Nanobody substitutions around a tryptophan loop of an MmcQ/YjbR family protein

A tryptophan in a loop was the most distinctive residue of this site, on an MmcQ/YjbR family DNA-binding protein from Alphaproteobacteria. The binder was a 120-residue nanobody, numbered here sequentially along its chain. All structures and outcomes came from computational prediction, and none was checked by experiment.

Target sequence: MPKLSVKQAEQRLIKFALTYPEAVLDHPWGHDAAKVKGKMFATFGGEANPKGEFSLTVKLPISAEMALTLPWVEQTDYGLGKAGWVTARLKSGDDFDLETMKGWIDQSYRAVAPKTLVKSLDPGTVR

Starting nanobody: EVQLVESGGGLVQPGGSLRLSCTTSTSDVRILKMGWYRQAPGKQRELVASIDIYDRTYYADSMKGRFTISRDNARNTVFLEMNNLTTEDTAVYYCNAFVITSEGDLYDYWGQGTQVTVSS

Co-folded model of the target and the binder:
Amino acid sequence: MPKLSVKQAEQRLIKFALTYPEAVLDHPWGHDAAKVKGKMFATFGGEANPKGEFSLTVKLPISAEMALTLPWVEQTDYGLGKAGWVTARLKSGDDFDLETMKGWIDQSYRAVAPKTLVKSLDPGTVR
Amino acid sequence: EVQLVESGGGLVQPGGSLRLSCTTSTSDVRILKMGWYRQAPGKQRELVASIDIYDRTYYADSMKGRFTISRDNARNTVFLEMNNLTTEDTAVYYCNAFVITSEGDLYDYWGQGTQVTVSS
Repeated sequence: MPKLSVKQAEQRLIKFALTYPEAVLDHPWGHDAAKVKGKMFATFGGEANPKGEFSLTVKLPISAEMALTLPWVEQTDYGLGKAGWVTARLKSGDDFDLETMKGWIDQSYRAVAPKTLVKSLDPGTVR
Repeated sequence: EVQLVESGGGLVQPGGSLRLSCTTSTSDVRILKMGWYRQAPGKQRELVASIDIYDRTYYADSMKGRFTISRDNARNTVFLEMNNLTTEDTAVYYCNAFVITSEGDLYDYWGQGTQVTVSS
């Protein structure tokens, strides 16, 4: 895994989230929120992490149980874990995999976005 | 759907005070956090203060000590007490609500805004 700062990892994941169809970035509550059709599918950073930590909040209907086995992953605030939301809180020295977190963003987008947009991601829709 | 109605803006002299209010009407959603943003002419919208369902509050550094956010007992109205106002506080103030739907999706909603003008 390349040596990335927590800040650099956050920026790469934000850019990755914005590659999704109709994804837009908004800045509610001091966070960076990736949205599709008004719904949030990934949020990054924010006032809840004032120590320069990076956080990622995503909806994982499939992977939540496995993700929660990681020491830097917890159920999302406000009891949102019941709806499948988890929060990863990363700081310097944590052993994380950027490709795994991109997979979480993909799962979250597919859970949140309209089905027609999700279908456009399937490789077989071209041709 | 959430509807947000702001009130309490107006014209005030420097050093003066205003109290903004934001009242919500909701159905089929749970409000998790409410707060205030502001946008001055030619500037980007900025977070001023927020309060969540656990009464945890946030204030932007430039507003600390001058502004106080609070909520009524019914938790459908949020207030912003603004004291010792300066011309730099002139802006449109927007209410925002962060919600979860019954389907587990996260949204936020914005009010139409209320003008605050600080002028001698």

That tryptophan, the target's W29, was surrounded by the binder's K33, Y37, L47, S50, N96 and F98. CDR1 and CDR2 gathered around the target's Y78, while CDR3 ran past its M40, L80 and W85 and met the lysines K35, K39 and K59. Each round of substitutions was made on the best design so far, the template, and compared with it.

The first round, I100->V/Y107->Q in CDR3, improved predicted binding, and both substitutions entered the template. The smaller valine still touched the target's L80, and glutamine lay against G38 and K39 as tyrosine had. The binder's F98 lost touch with the target's Y78, though that contact reappeared in later models. Nothing here explained the gain, and neither substitution could be credited alone.

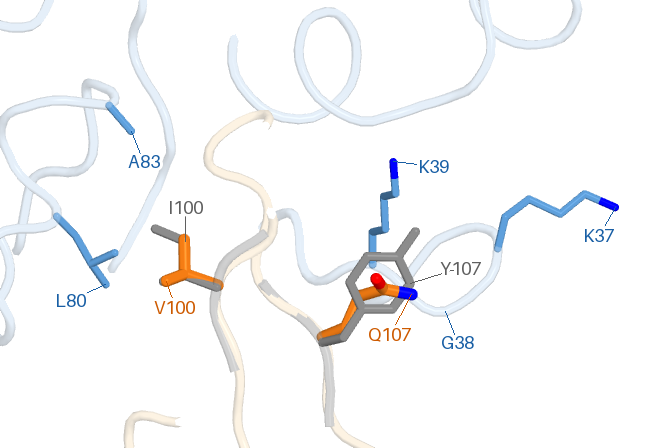
I100->V/Y107->Q near the target's G38, K39 and L80, with old side chains in gray, new ones in orange and target residues in blue. Here and below, any dashes link polar atoms that lie close in one sampled model; the description keeps to bonds found in a majority of the models.

V29->S in CDR1 left predicted binding unchanged and was not kept. Neither valine nor serine made a lasting contact with the target, so trading a hydrophobic side chain for a polar one probably mattered little to the interface.

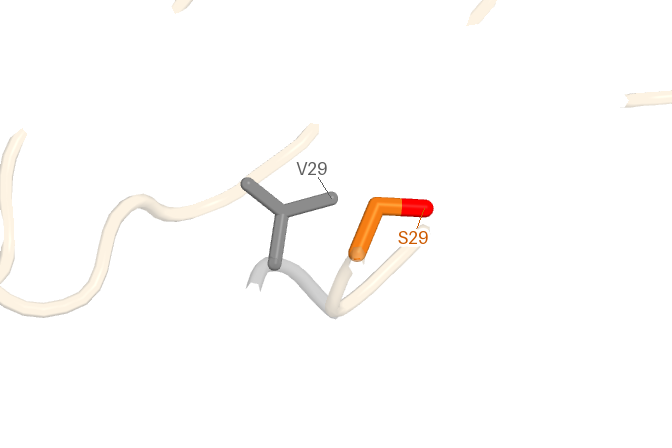
V29->S, with no target residue near enough to be drawn.

Y54->G in CDR2 was predicted to weaken binding greatly. The tyrosine had rested against the target's Y78, and with glycine the complex could no longer be modelled reliably. Losing the aromatic contact was a plausible cause, although glycine may also have loosened the loop.

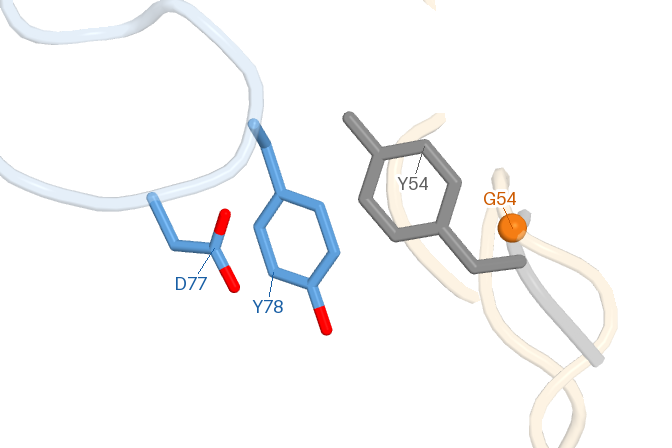
Y54->G beside the target's D77 and Y78.

With D108->G in CDR3, predicted affinity was lower. The aspartate had formed a salt bridge with the target's K35 and touched M40, while sitting close to the like charge of D26. Glycine only grazed K35, G38 and M40. Relief from the repulsion apparently did not make up for the lost interactions.

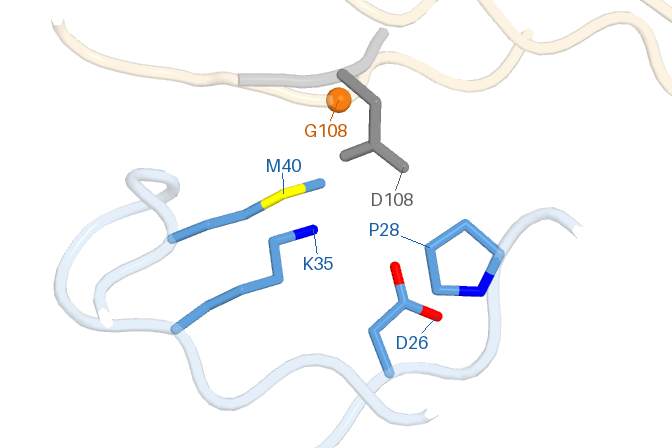
D108->G among the target's D26, P28, K35 and M40.

T101->D, also in CDR3, gave a better predicted binder and was carried forward. Threonine had made no persistent contact, whereas aspartate formed a salt bridge with the target's K39, already a partner of the binder's D105. The gain probably came from placing more negative charge at this lysine-rich edge.

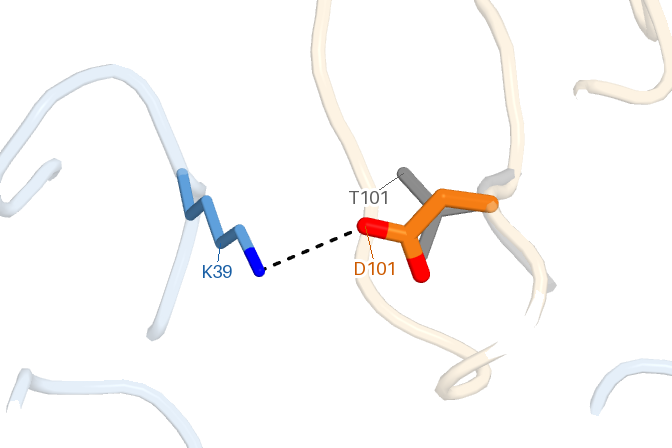
T101->D next to the target's K39.

The pair G35->M/D52->Q, in CDR1 and CDR2, ranked far lower. Glutamine stayed against the target's Y78 but lacked the aspartate's hydrogen bond to it. Glycine had brushed the target's W29, methionine made no stable contact, and the binder's L47, S50 and N96 all lost their hold on that tryptophan. The bulkier methionine may have crowded the pocket, but this round could not separate the two effects.

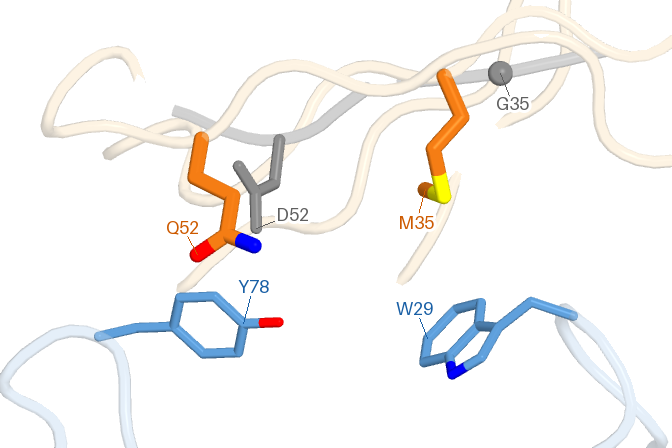
G35->M/D52->Q with the target's W29 and Y78.

N96->R in CDR3 was predicted to strengthen binding and joined the template. Asparagine had touched only the target's W29. Arginine kept that contact, extended along P28 and formed a salt bridge with D26, while the binder's D108 gained a hydrogen bond to W29. A long, positively charged side chain seemed to suit this spot, despite coming near the target's K35.

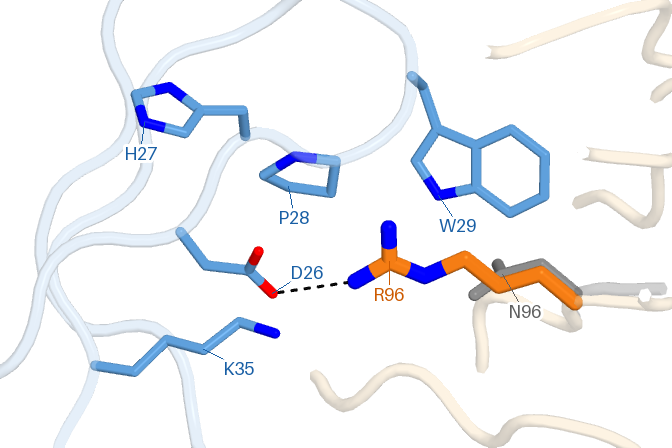
N96->R among the target's D26, H27, P28, W29 and K35.

F98->Y in CDR3 made no real difference to predicted affinity, so phenylalanine stayed. Either ring lay against the target's W29, M40 and Y78, and the added hydroxyl found no hydrogen-bonding partner on the target.

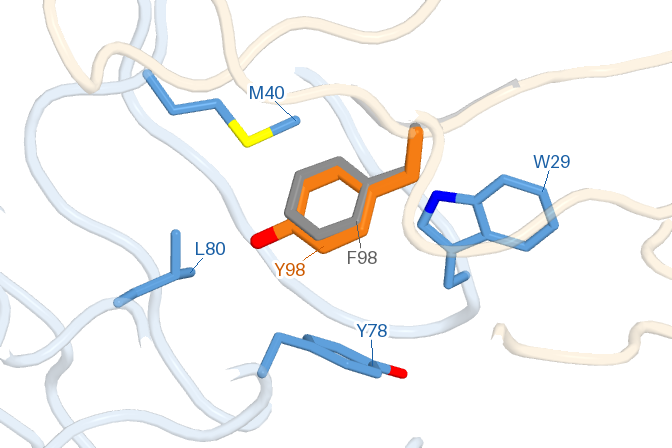
F98->Y amid the target's W29, M40, Y78 and L80.

After L106->V in CDR3, predicted binding was again unchanged, and leucine was retained. Valine preserved the main-chain hydrogen bond with the target's M40 and still nestled against M40, L80 and W85. A slightly smaller aliphatic group appeared sufficient for this hydrophobic patch.

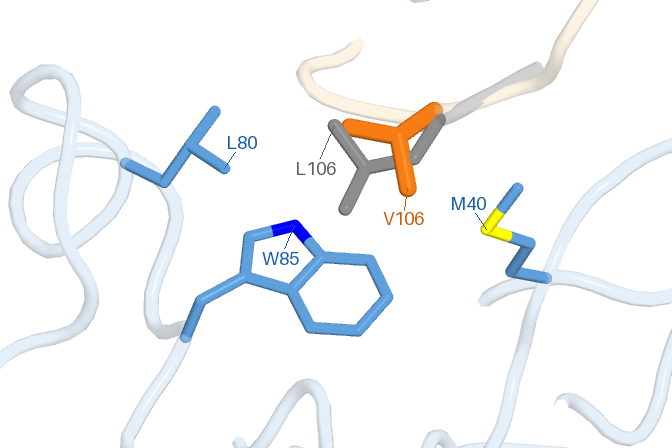
L106->V against the target's M40, L80 and W85.

K33->E/R96->S, in CDR1 and CDR3, reduced predicted binding. Both new side chains still touched the target's W29, but serine reached neither D26 nor P28, and the hydrogen bond from the binder's D108 to W29 disappeared. Giving up what arginine had brought was a likely reason, though the charge reversal at binder position 33 could have contributed.

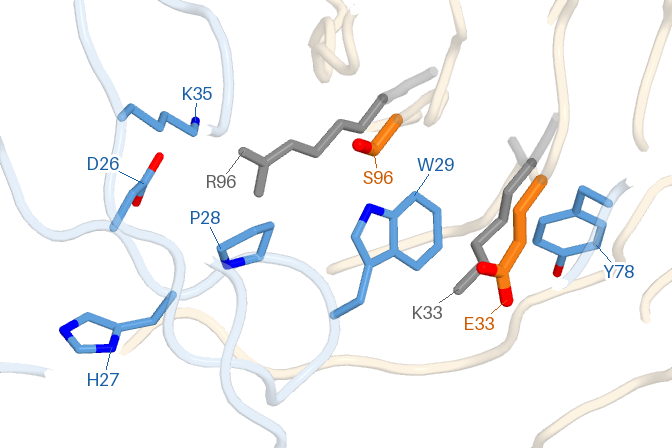
K33->E/R96->S near the target's D26, P28, W29 and K35.

R30->M in CDR1 ranked level with the template and was set aside. Arginine had donated a hydrogen bond to the backbone of the target's Y78, and methionine made no consistent contact. That bond therefore seemed to be worth little.

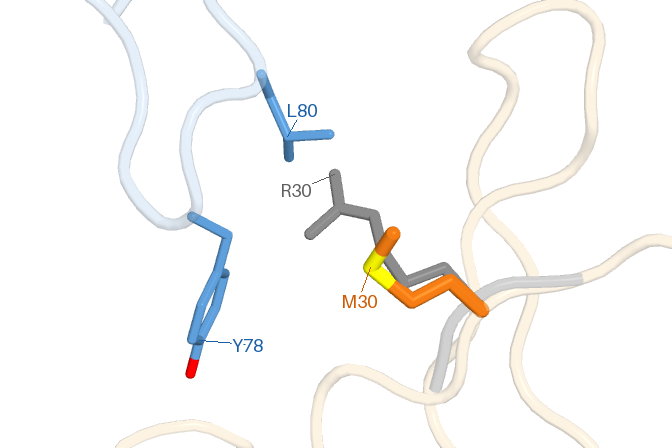
R30->M near the target's Y78 and L80.

D52->S in CDR2 produced a poorer predicted binder. Like the earlier glutamine, serine remained against the target's Y78 without hydrogen bonding to it. Because this substitution stood alone, it gave firmer grounds to infer that the aspartate's bond mattered. A carboxylate is a good acceptor for a tyrosine hydroxyl.

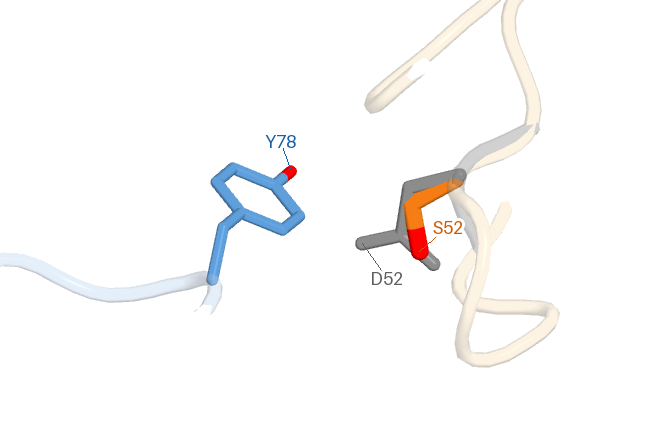
D52->S beside the target's Y78.

Predicted affinity held steady with M34->K in CDR1, which was not adopted. Methionine and lysine each made only glancing contact with the target's W29. This position usually points into a nanobody's core, so the result was no assurance that the fold would tolerate a charge there.

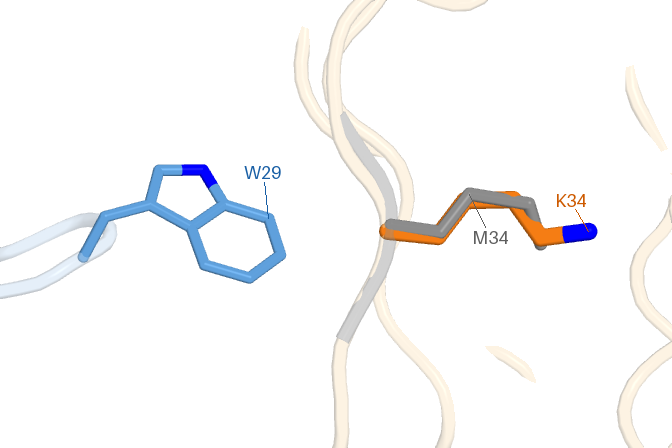
M34->K near the target's W29.

I53->Y in CDR2 also left predicted binding about where it was, and isoleucine remained. Tyrosine leaned on the target's Y78 as isoleucine had, while the binder's F98 lost contact with that residue. The larger ring offered no evident advantage.

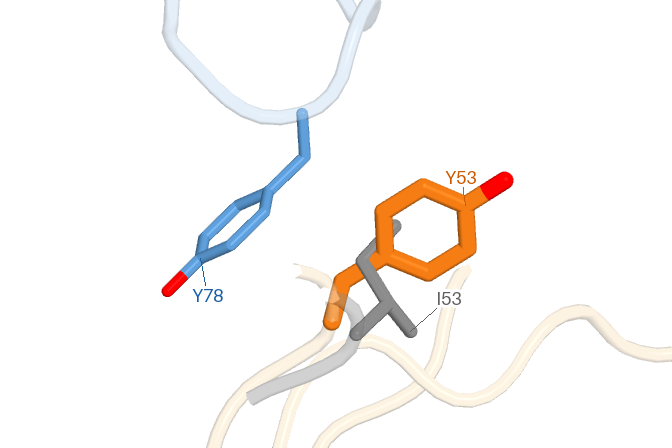
I53->Y beside the target's Y78.

G104->D/L106->W in CDR3 sharply reduced predicted binding. The backbone hydrogen bonds to the target's W85 and M40 survived. Aspartate added a contact with A83, and tryptophan reached T57 and T76 as well as the leucine's former partners. In CDR1, however, R30 lost its bond to the target's Y78 and L32 came away from L80. The added bulk may have displaced the binder, or the loop may have needed glycine's flexibility, and neither substitution could be blamed alone.

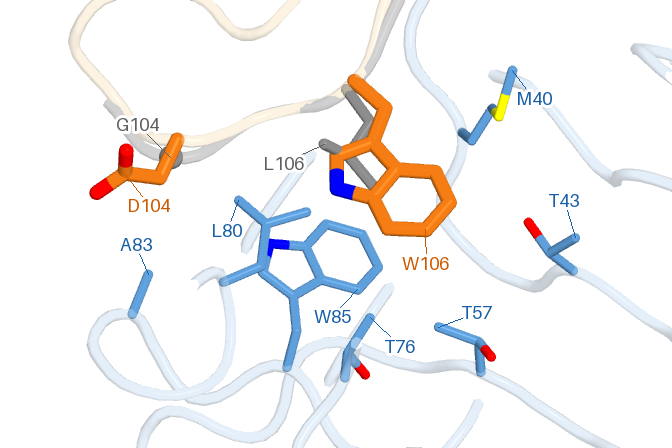
G104->D/L106->W among the target's M40, T57, T76, L80, A83 and W85.

The best design overall thus carried N96->R/I100->V/T101->D/Y107->Q, all in CDR3. It was a far better predicted binder than the starting nanobody, and its interface was modelled with confidence.

Final nanobody: EVQLVESGGGLVQPGGSLRLSCTTSTSDVRILKMGWYRQAPGKQRELVASIDIYDRTYYADSMKGRFTISRDNARNTVFLEMNNLTTEDTAVYYCRAFVVDSEGDLQDYWGQGTQVTVSS

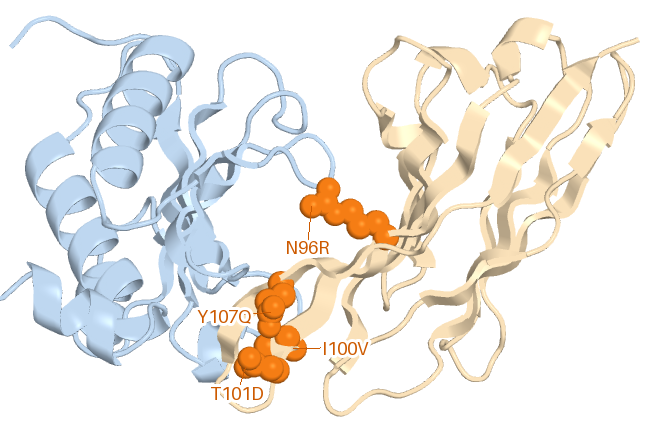
The whole final complex, with the target in pale blue, the binder in pale orange and the side chains that differ from the start as orange spheres.

Taken together, the predictions favored a binder that enclosed the target's W29 with Y37, L47, S50 and an aromatic residue at position 98, and that had arginine at 96 to reach the target's D26. For the target's Y78, they favored the binder's Y54 as a ring to lie against and D52 as a hydrogen-bond partner. Along the target's lysines they favored acidic side chains, with D101 added beside the untested D105. Aspartate at 108 was preferable to glycine, although its salt bridge to K35 was absent from the final model. The target's M40, L80 and W85 were served equally well by leucine or valine at binder position 106, whose backbone paired with M40.

The changes to avoid, by these predictions, were removing the side chain at binder position 54 or 108 and giving up the hydrogen bond at 52. Enlarging the glycines at 35 and 104, placing tryptophan at 106 and putting glutamate at 33 were also suspect, though each was tried only as part of a pair.